# Designing a minibinder against holo-[acyl-carrier-protein] synthase

The target is holo-[acyl-carrier-protein] synthase from Ectothiorhodospiraceae, an enzyme that attaches the phosphopantetheine arm to acyl carrier protein. The site spans arginine-rich helices, neighboring hydrophobic side chains and a loop containing glycines.

Target sequence: MIIGVGTDLVEIGRMERMLARHGERALDRLLHPSERQECPQAPDRAARFLARRFAAKEAAAKALGTGIAGGIRFTDLQVDHDDKGRPLLQLHGEARNRARQLGVSAYHLSISDEQTHALAFVVLTASDPDSH

Starting binder, 80 residues: MTFEEQIREAVREAVRRGNSRLRLIYRKSSDGEDGTVSLEEIEEAEQAIKEDPTGAFIDYEERDGRYTVTVFIDPDEVQQ

This is the structural model for those sequences.
């Protein structure tokens, strides 16, 4: 059963400007510590990295029905990877609490990017209960 | 109320609610209507809030004659 769906499209140039204007403060505000360790040092690679993560976090927050609100932080919406390098969504803090409140049992994340934009798509699902 | 004052009030309210982000949408001031903002006003507000104890910073994007102004806030950096 689908509980929520979210998508977000992020211009990479916006992330370039954000990093140029705010530097480490932007990275620290928007990235989970594990994501921060993965962030490339080269500015153009960092902007693309951040654009992918920002899109994923916004899409996840939309799928939860709240957006980045109600105590949900960007750092609560972690992008991780499986052993094949596929992106995985990990929820922490208030984002995880909200997902549990909604009965979410699985998170699905897809990220795509091209030269100028990154796109993320999130689906939150629940198992059908056997109680009927 | 000036755009900077609107932003400062919105930041204070977001901190009270524990929100780490807020988003405001304005039309460009060249329209001459209420609910508009100029790029100069956005940049002035950004400079003014850099000293804000919340550690707030502004990002904006322009689309279809509108500015979407996003303020990123760390409510944990607000002093006791």
């Amino acid at each position: 059963m689908i509980i929520g769906v979210g998508t977000d499209l992020v211009e990479i140039g916006r992330m370039e400007r954000m990093l140029a204007r705010h530097g480490e403060r932007a990275l620290d505000r928007l990235l989970h510590p594990s994501e921060r360790q993965e962030c490339p040092q080269a500015p153009d690679r960092a902007a693309r990295f951040l654009a992918r993560r920002f899109a994923a976090k916004e899409a996840a927050a939309k799928a939860l029905g709240t957006g980045i609100a109600g105590g949900i932080r960007f750092t609560d919406l972690q992008v991780d990877h499986d052993d094949k390098g596929r992106p995985l969504l990990q929820l922490h803090g208030e984002a995880r609490n909200r997902a549990r409140q909604l009965g979410v049992s699985a998170y699905h994340l897809s990220i795509s990017d091209e030269q100028t934009h990154a796109l993320a798509f999130v689906v939150l699902t629940a198992s059908d209960p056997d109680s009927h | 109320m000036t755009f900077e004052e609107q932003i400062r009030e919105a930041v204070r309210e977001a901190v009270r609610r524990g929100n780490s982000r807020l988003r405001l949408i304005y039309r460009k001031s060249s329209d001459g209507e209420d609910g508009t903002v100029s790029l100069e006003e956005i940049e002035e507000a950004e400079q003014a809030i850099k000293e804000d104890p919340t550690g707030a910073f502004i990002d904006y994007e322009e689309r279809d004659g509108r500015y979407t102004v996003t303020v990123f806030i760390d409510p944990d950096e607000v002093q006791q």

Every structure and outcome here is a computed prediction, and none rests on a binding measurement. A script chooses the mutations, and each candidate is built from and compared with the incumbent, the best design up to that point.

## Candidate 1: S20D + I73L

Both mutations fall in binder loops. Ser20 hydrogen-bonds to the backbone of target Ile72, while Ile73 only grazes target Arg29.

The candidate is a better predicted binder and becomes the incumbent. Asp20 lies against target Arg73 and Phe74 and hydrogen-bonds to the Phe74 backbone, while Leu73 remains peripheral. Binder Gly18 and Asn19 gain hydrogen bonds to target Arg73 and Gly71, respectively. A closer fit between the two loops may explain the gain, though neither mutation is tested alone.

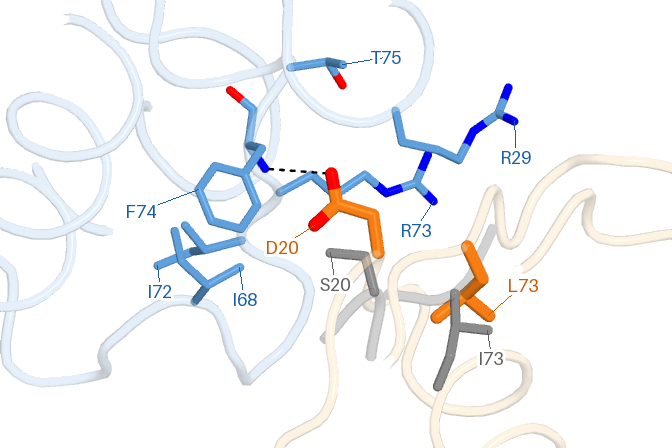
S20D + I73L near target Arg29, Ile72, Arg73 and Phe74, with old side chains in gray, new ones in orange and target residues in blue. Throughout, dashed lines are the polar contacts of just the one model drawn; some don't hold up in repeat predictions, and the text doesn't count them.

## Candidate 2: N19H + F57Y

Binder Asn19, in a loop, hydrogen-bonds to the backbone of target Gly70 and Gly71. Phe57, on the binder's second strand, nestles among target Met18, His22, Arg25, Ala26 and Arg29.

This pair gives a far poorer predicted binder, with no reliable placement on the target. Histidine may not reproduce the amide's hydrogen bonds, or the tyrosine hydroxyl may crowd a snug pocket. Either could be responsible.

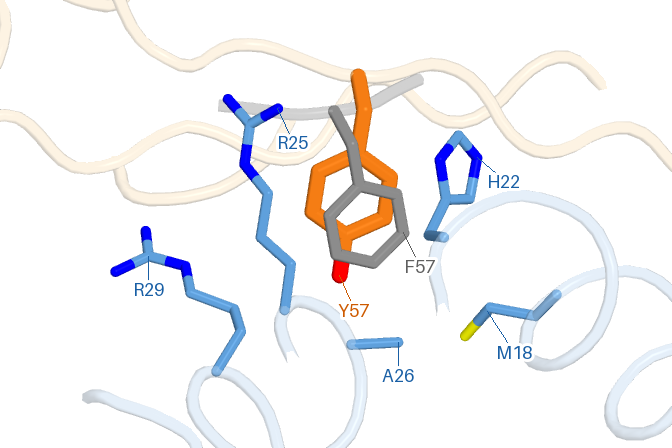
F57Y beside target Met18, His22, Arg25, Ala26 and Arg29.

## Candidate 3: P75E

Pro75 sits in the binder loop after the third strand, resting against target Arg73.

The result is a far poorer predicted binder whose docking is uncertain. Although glutamate might seem a natural partner for arginine, proline also restricts the backbone. It may hold the flanking Asp74 and Asp76 in place for their salt bridges to target Arg73.

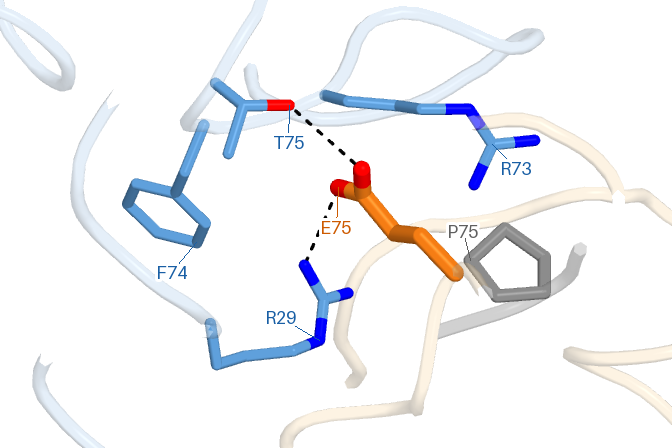
P75E with target Arg29, Arg73, Phe74 and Thr75.

## Candidate 4: R21V + E46G

Binder Arg21, on the first strand, forms a salt bridge with target Glu58 and lies along Ile68 and Phe74. Binder Glu46, in the second helix, pairs with target Arg21 and both touches and hydrogen-bonds to His22.

The candidate is a poorer predicted binder. Val21 keeps the hydrophobic contacts but cannot pair with Glu58, and Gly46 makes no lasting contact. The missing Glu58 bridge is a plausible cause, though glycine may also loosen the helix.

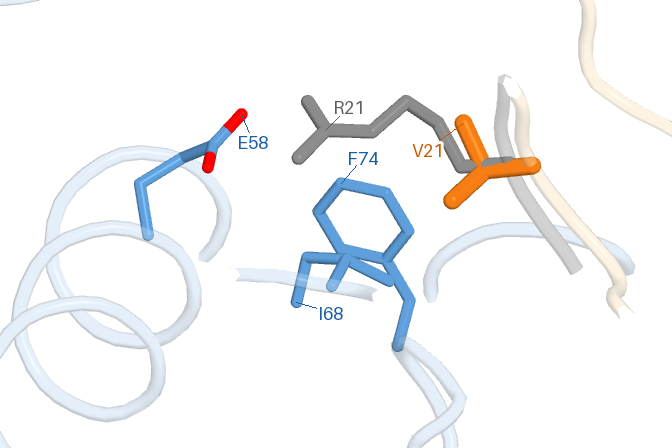
R21V beside target Glu58, Ile68 and Phe74.

## Candidate 5: R17H + E43F

Binder Arg17, in the first helix, just brushes target Gly71. Glu43, in the second helix, has no consistent partner on the target.

Together the mutations make a far poorer predicted binder, and the model cannot settle on a complex. The original contacts do not explain this. Replacing charged helix residues with rings might disturb the binder's own structure.

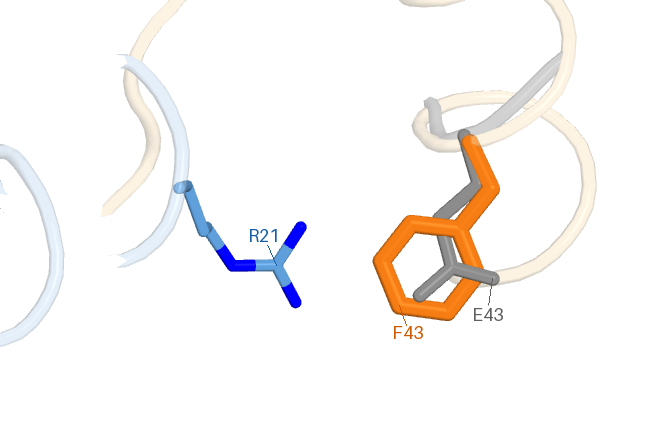
E43F near target Arg21, with the variant laid onto the earlier design's pose.

## Candidate 6: D20L

Binder loop residue Asp20 contacts target Arg73 and Phe74 and hydrogen-bonds to the Phe74 backbone.

With leucine here, the design is a poorer predicted binder. Leu20 still touches Arg73 but loses Phe74, and the hydrogen bonds from binder Gly18 to target Arg73 and from Asn19 to Gly71 disappear. Binder Asp74 gains a salt bridge to target Arg29, evidently too little to compensate. A small polar side chain at position 20 probably helps seat the whole loop.

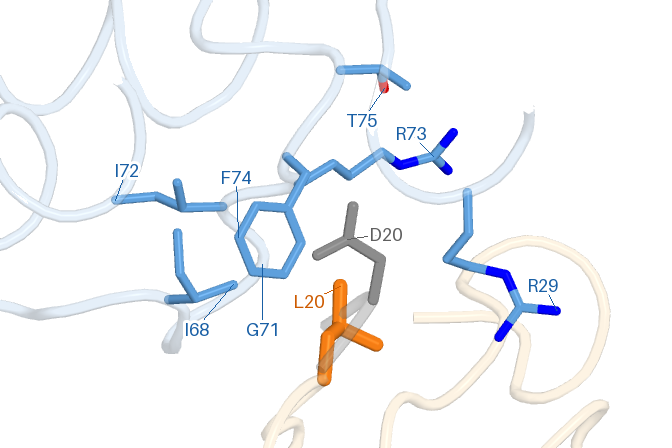
D20L among target Gly71, Ile72, Arg73, Phe74 and Thr75.

## Candidate 7: D52Q + I58L

Binder Asp52 lies in a loop and has no regular contact with the target. Ile58, on the second strand, hydrogen-bonds through its backbone to target His22.

This candidate takes over as incumbent, being a better predicted binder. Gln52 only skims target Arg25, and Leu58 keeps the backbone bond. Elsewhere, binder Arg23 no longer sits close to the similarly charged target Arg14, and binder Asp74 stops leaning on target Arg29. Reduced repulsion may help, but the contacts credit neither mutation clearly.

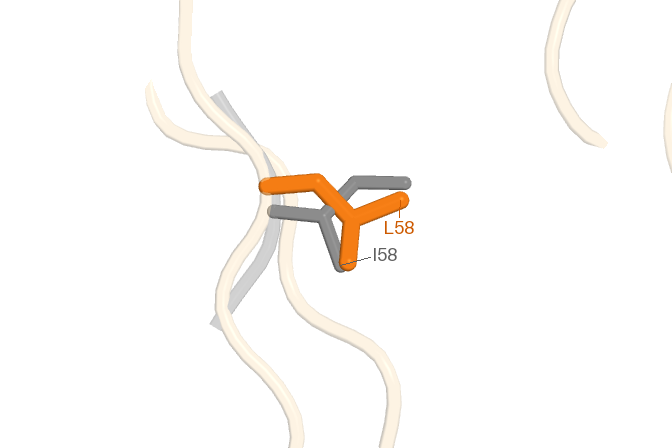
I58L, with no target residue close enough to be drawn.

## Candidate 8: E33G + E46S

Binder Glu33 is a loop residue without a stable target contact. Helix residue Glu46 forms a salt bridge with target Arg21 and a hydrogen bond with His22.

The pair yields a better predicted binder and is carried forward. Gly33 stays out of contact, and Ser46 hardly reaches His22. Binder Asp59 now takes over the interactions with target Arg21 and His22, while both it and Glu61 give up salt bridges to target Arg14. The shorter serine may let the second strand settle against this helix, although a contribution from Gly33 cannot be excluded.

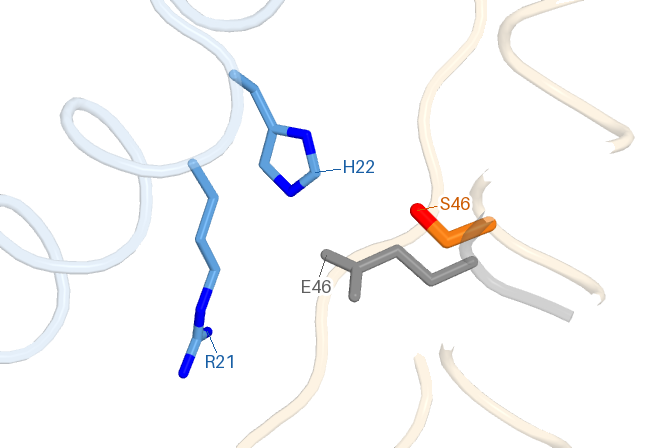
E46S beside target Arg21 and His22.

## Candidate 9: E61Y + D74E

Binder Glu61, on the second strand, forms salt bridges with target Arg17 and Arg21, touches Arg14 and lies near the negative charge of Glu11. Binder loop residue Asp74 pairs with target Arg73.

What emerges is a far poorer predicted binder. Tyr61 retains only the Arg14 contact, and binder Asp59 loses its hold on target His22. Glu74 reaches both target Arg29 and Arg73, and binder Asp20 also pairs with Arg29. Losing the charge at position 61 probably outweighs these additions, though the longer Glu74 could also displace its loop.

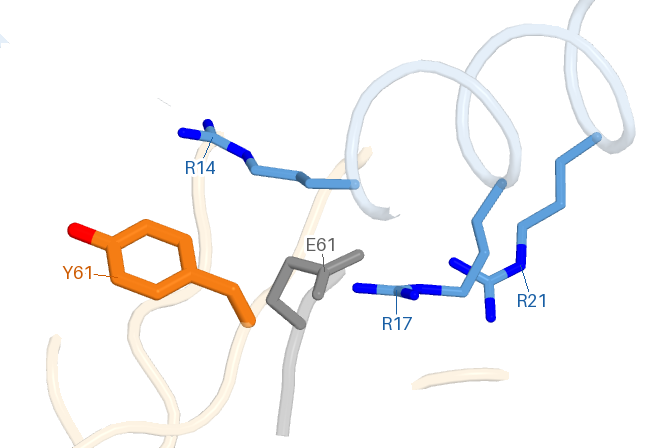
E61Y with target Arg14, Arg17 and Arg21.

## Candidate 10: R21N

On the binder's first strand, Arg21 runs past target Ile68 and Phe74 and pairs with Glu58.

This single mutation makes a far poorer predicted binder. Asn21 keeps both hydrophobic contacts and adds a hydrogen bond to the target Ile72 backbone, but the Glu58 bridge is gone. Binder Asn19 loses target Ala69 and Gly70, and the binder's acidic residues rearrange around the target's helical arginines. Valine also preserves the packing without the charge, so both results suggest that reaching Glu58 with a positive group matters.

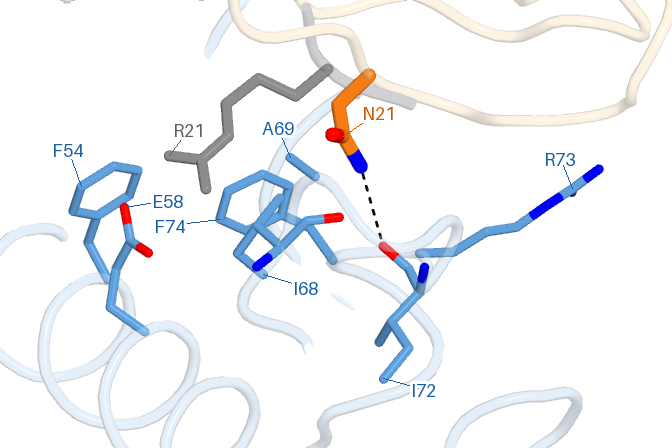
R21N among target Phe54, Glu58, Ile68, Ile72 and Phe74.

## Candidate 11: L73E

Binder Leu73, just beyond the third strand, makes only glancing contact with target Arg29.

Glutamate turns the design into a far poorer predicted binder. Glu73 remains marginal and forms no salt bridge with Arg29. Binder Asn19 loses its bond to target Gly71, while binder Tyr60 gains one to target Arg21. These small shifts hardly account for the drop, so a hydrophobic residue here may be supporting the binder's own fold.

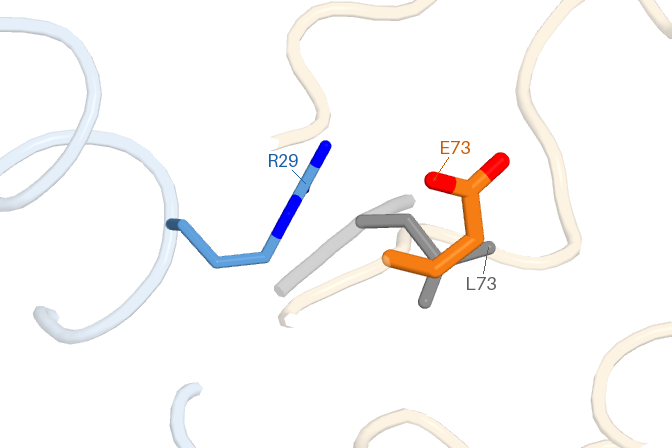
L73E beside target Arg29.

## Candidate 12: D20L + D59W

Binder Asp20 meets the target loop at Arg73 and Phe74. Asp59, on the second strand, touches target Met18, hydrogen-bonds to His22 and pairs with Arg21.

The combination is a far poorer predicted binder and lacks a trustworthy docked arrangement. D20L is already unfavorable alone in an earlier background. Tryptophan plausibly adds to the damage by putting a bulky neutral ring where a small acid serves the target's His22 and Arg21.

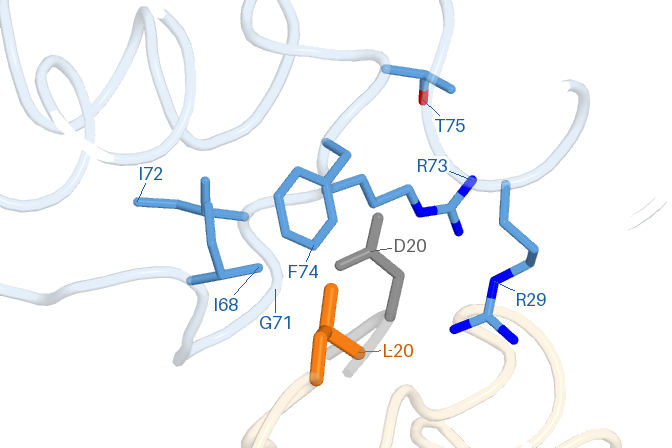
D20L near target Gly71, Ile72, Arg73 and Phe74.

## Candidate 13: L58F + D76S

Binder strand residue Leu58 bonds to target His22 through its backbone. Loop residue Asp76 forms a salt bridge with target Arg73.

Here the design is a far poorer predicted binder, with no clear binding mode. Serine cannot supply the charge that pairs with Arg73. Phenylalanine could in principle keep the backbone bond, but its ring may disrupt packing within the binder.

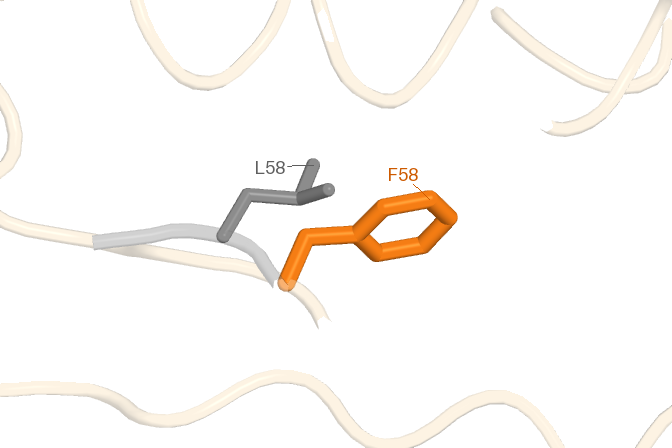
L58F, with no target residue near enough to appear.

## Candidate 14: L58H + D76F

The same binder positions change, again involving the Leu58 backbone bond to target His22 and the Asp76 bridge to target Arg73.

This version is also a far poorer predicted binder that cannot be placed with confidence. Both candidates put a ring at position 58 and remove the acid at 76, so the two possible causes remain entangled.

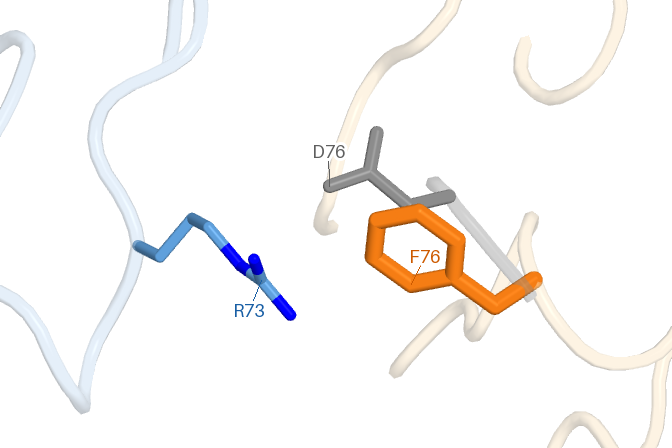
D76F beside target Arg73.

## Candidate 15: F57W + L73W

Binder Phe57 fills the pocket lined by target Met18, His22, Arg25, Ala26 and Arg29. Binder Leu73 sits at the fringe of Arg29.

The double tryptophan design is a far poorer predicted binder, and its position on the target is unresolved. The larger ring may overfill the pocket at position 57, distort the binder around position 73, or both.

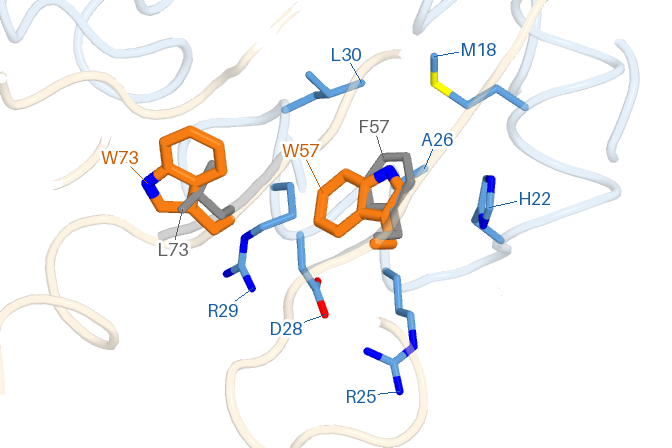
F57W + L73W near target Met18, His22, Arg25, Ala26 and Arg29, with the variant laid onto the earlier design's pose.

## Candidate 16: D31K

Asp31 lies in a binder loop and makes no sustained contact with the target.

Reversing its charge gives a better predicted binder, which becomes the incumbent. Lys31 does not engage the target either, so the contacts offer no explanation. An effect on the binder's own loop shape or charge balance is possible.

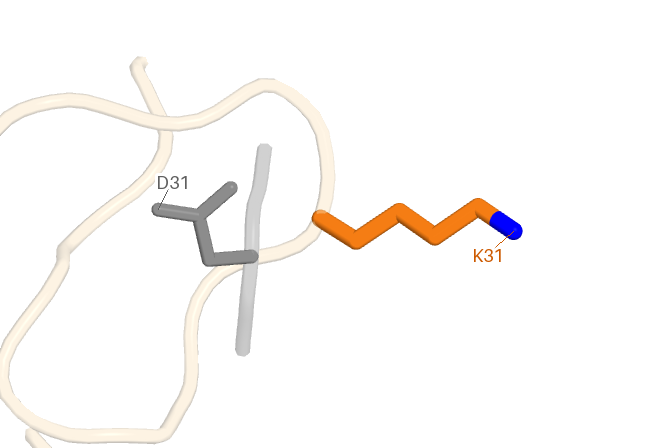
D31K, with the earlier binder laid onto this candidate's pose and no target residue close enough to be drawn.

## Candidate 17: G55R + F57L

Binder Gly55, in the loop before the second strand, hydrogen-bonds through its backbone to target Arg29. Phe57 occupies the adjoining pocket between target Met18 and Arg29.

The candidate is a far poorer predicted binder, with no dependable model of the complex. Arginine brings bulk and positive charge toward target Arg25 and Arg29, while leucine may underfill the pocket. Their separate effects are unknown.

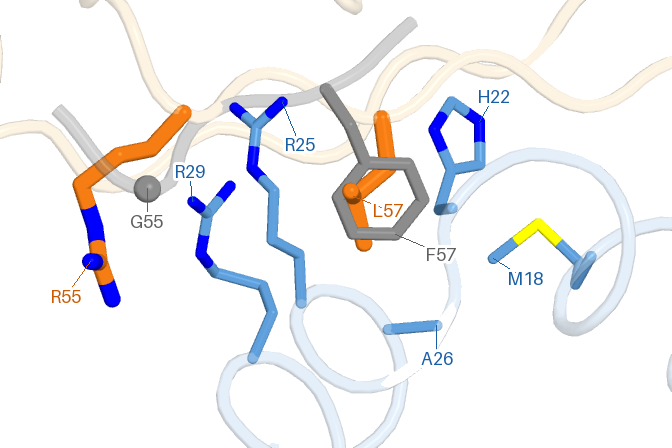
G55R + F57L beside target Met18, His22, Arg25, Ala26 and Arg29.

## The resulting design

The best design is candidate 16, carrying S20D + D31K + E33G + E46S + D52Q + I58L + I73L. It is a far better predicted binder than the start, and its interface is modelled with confidence.

Final sequence: MTFEEQIREAVREAVRRGNDRLRLIYRKSSKGGDGTVSLEEIEEASQAIKEQPTGAFLDYEERDGRYTVTVFLDPDEVQQ

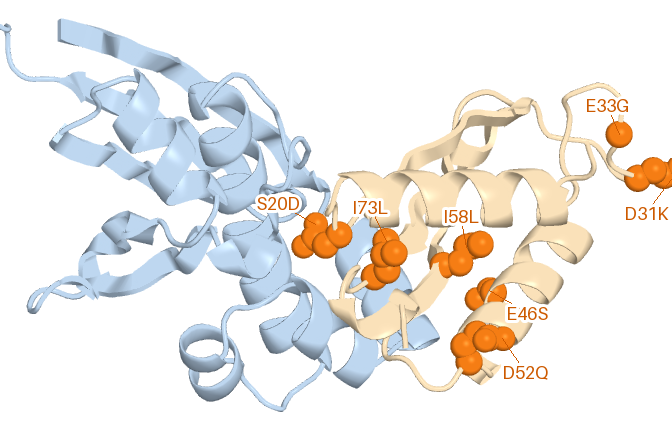
The whole final complex, with the target in pale blue, the binder in pale orange and side chains that differ from the start as orange spheres.

## What this target wants from a binder

The predictions favor an aromatic center surrounded by well-placed charges. Binder Phe57 sits among target Met18, His22 and Ala26, while binder Phe72 covers target Met18, Leu30, Phe54 and Phe74. Every replacement of Phe57 fares badly, though always alongside another mutation, and Phe72 is untested. Backbone hydrogen bonds from the stretch between binder Thr54 and Tyr60 secure the target's Arg21, His22, Arg25 and Arg29.

At the target loop, the predictions favor small polar Asn19 and Asp20 on the binder, followed by a long, positive Arg21 that reaches target Glu58. Acids suit binder positions 59 and 61, facing target Arg17, Arg21 and His22. They also suit positions 74 and 76, which flank Pro75 and pair with target Arg73, while binder Glu77 meets target Arg29.

The models argue against neutralizing binder Arg21, putting leucine at position 20 or, less directly, introducing bulky rings along the second strand. Extra acid is not automatically useful against this arginine-rich surface: glutamate at position 73 or 75 sharply weakens predicted binding. Apart from Asp20, the retained mutations add little direct contact, which suggests that they help by supporting the existing interface.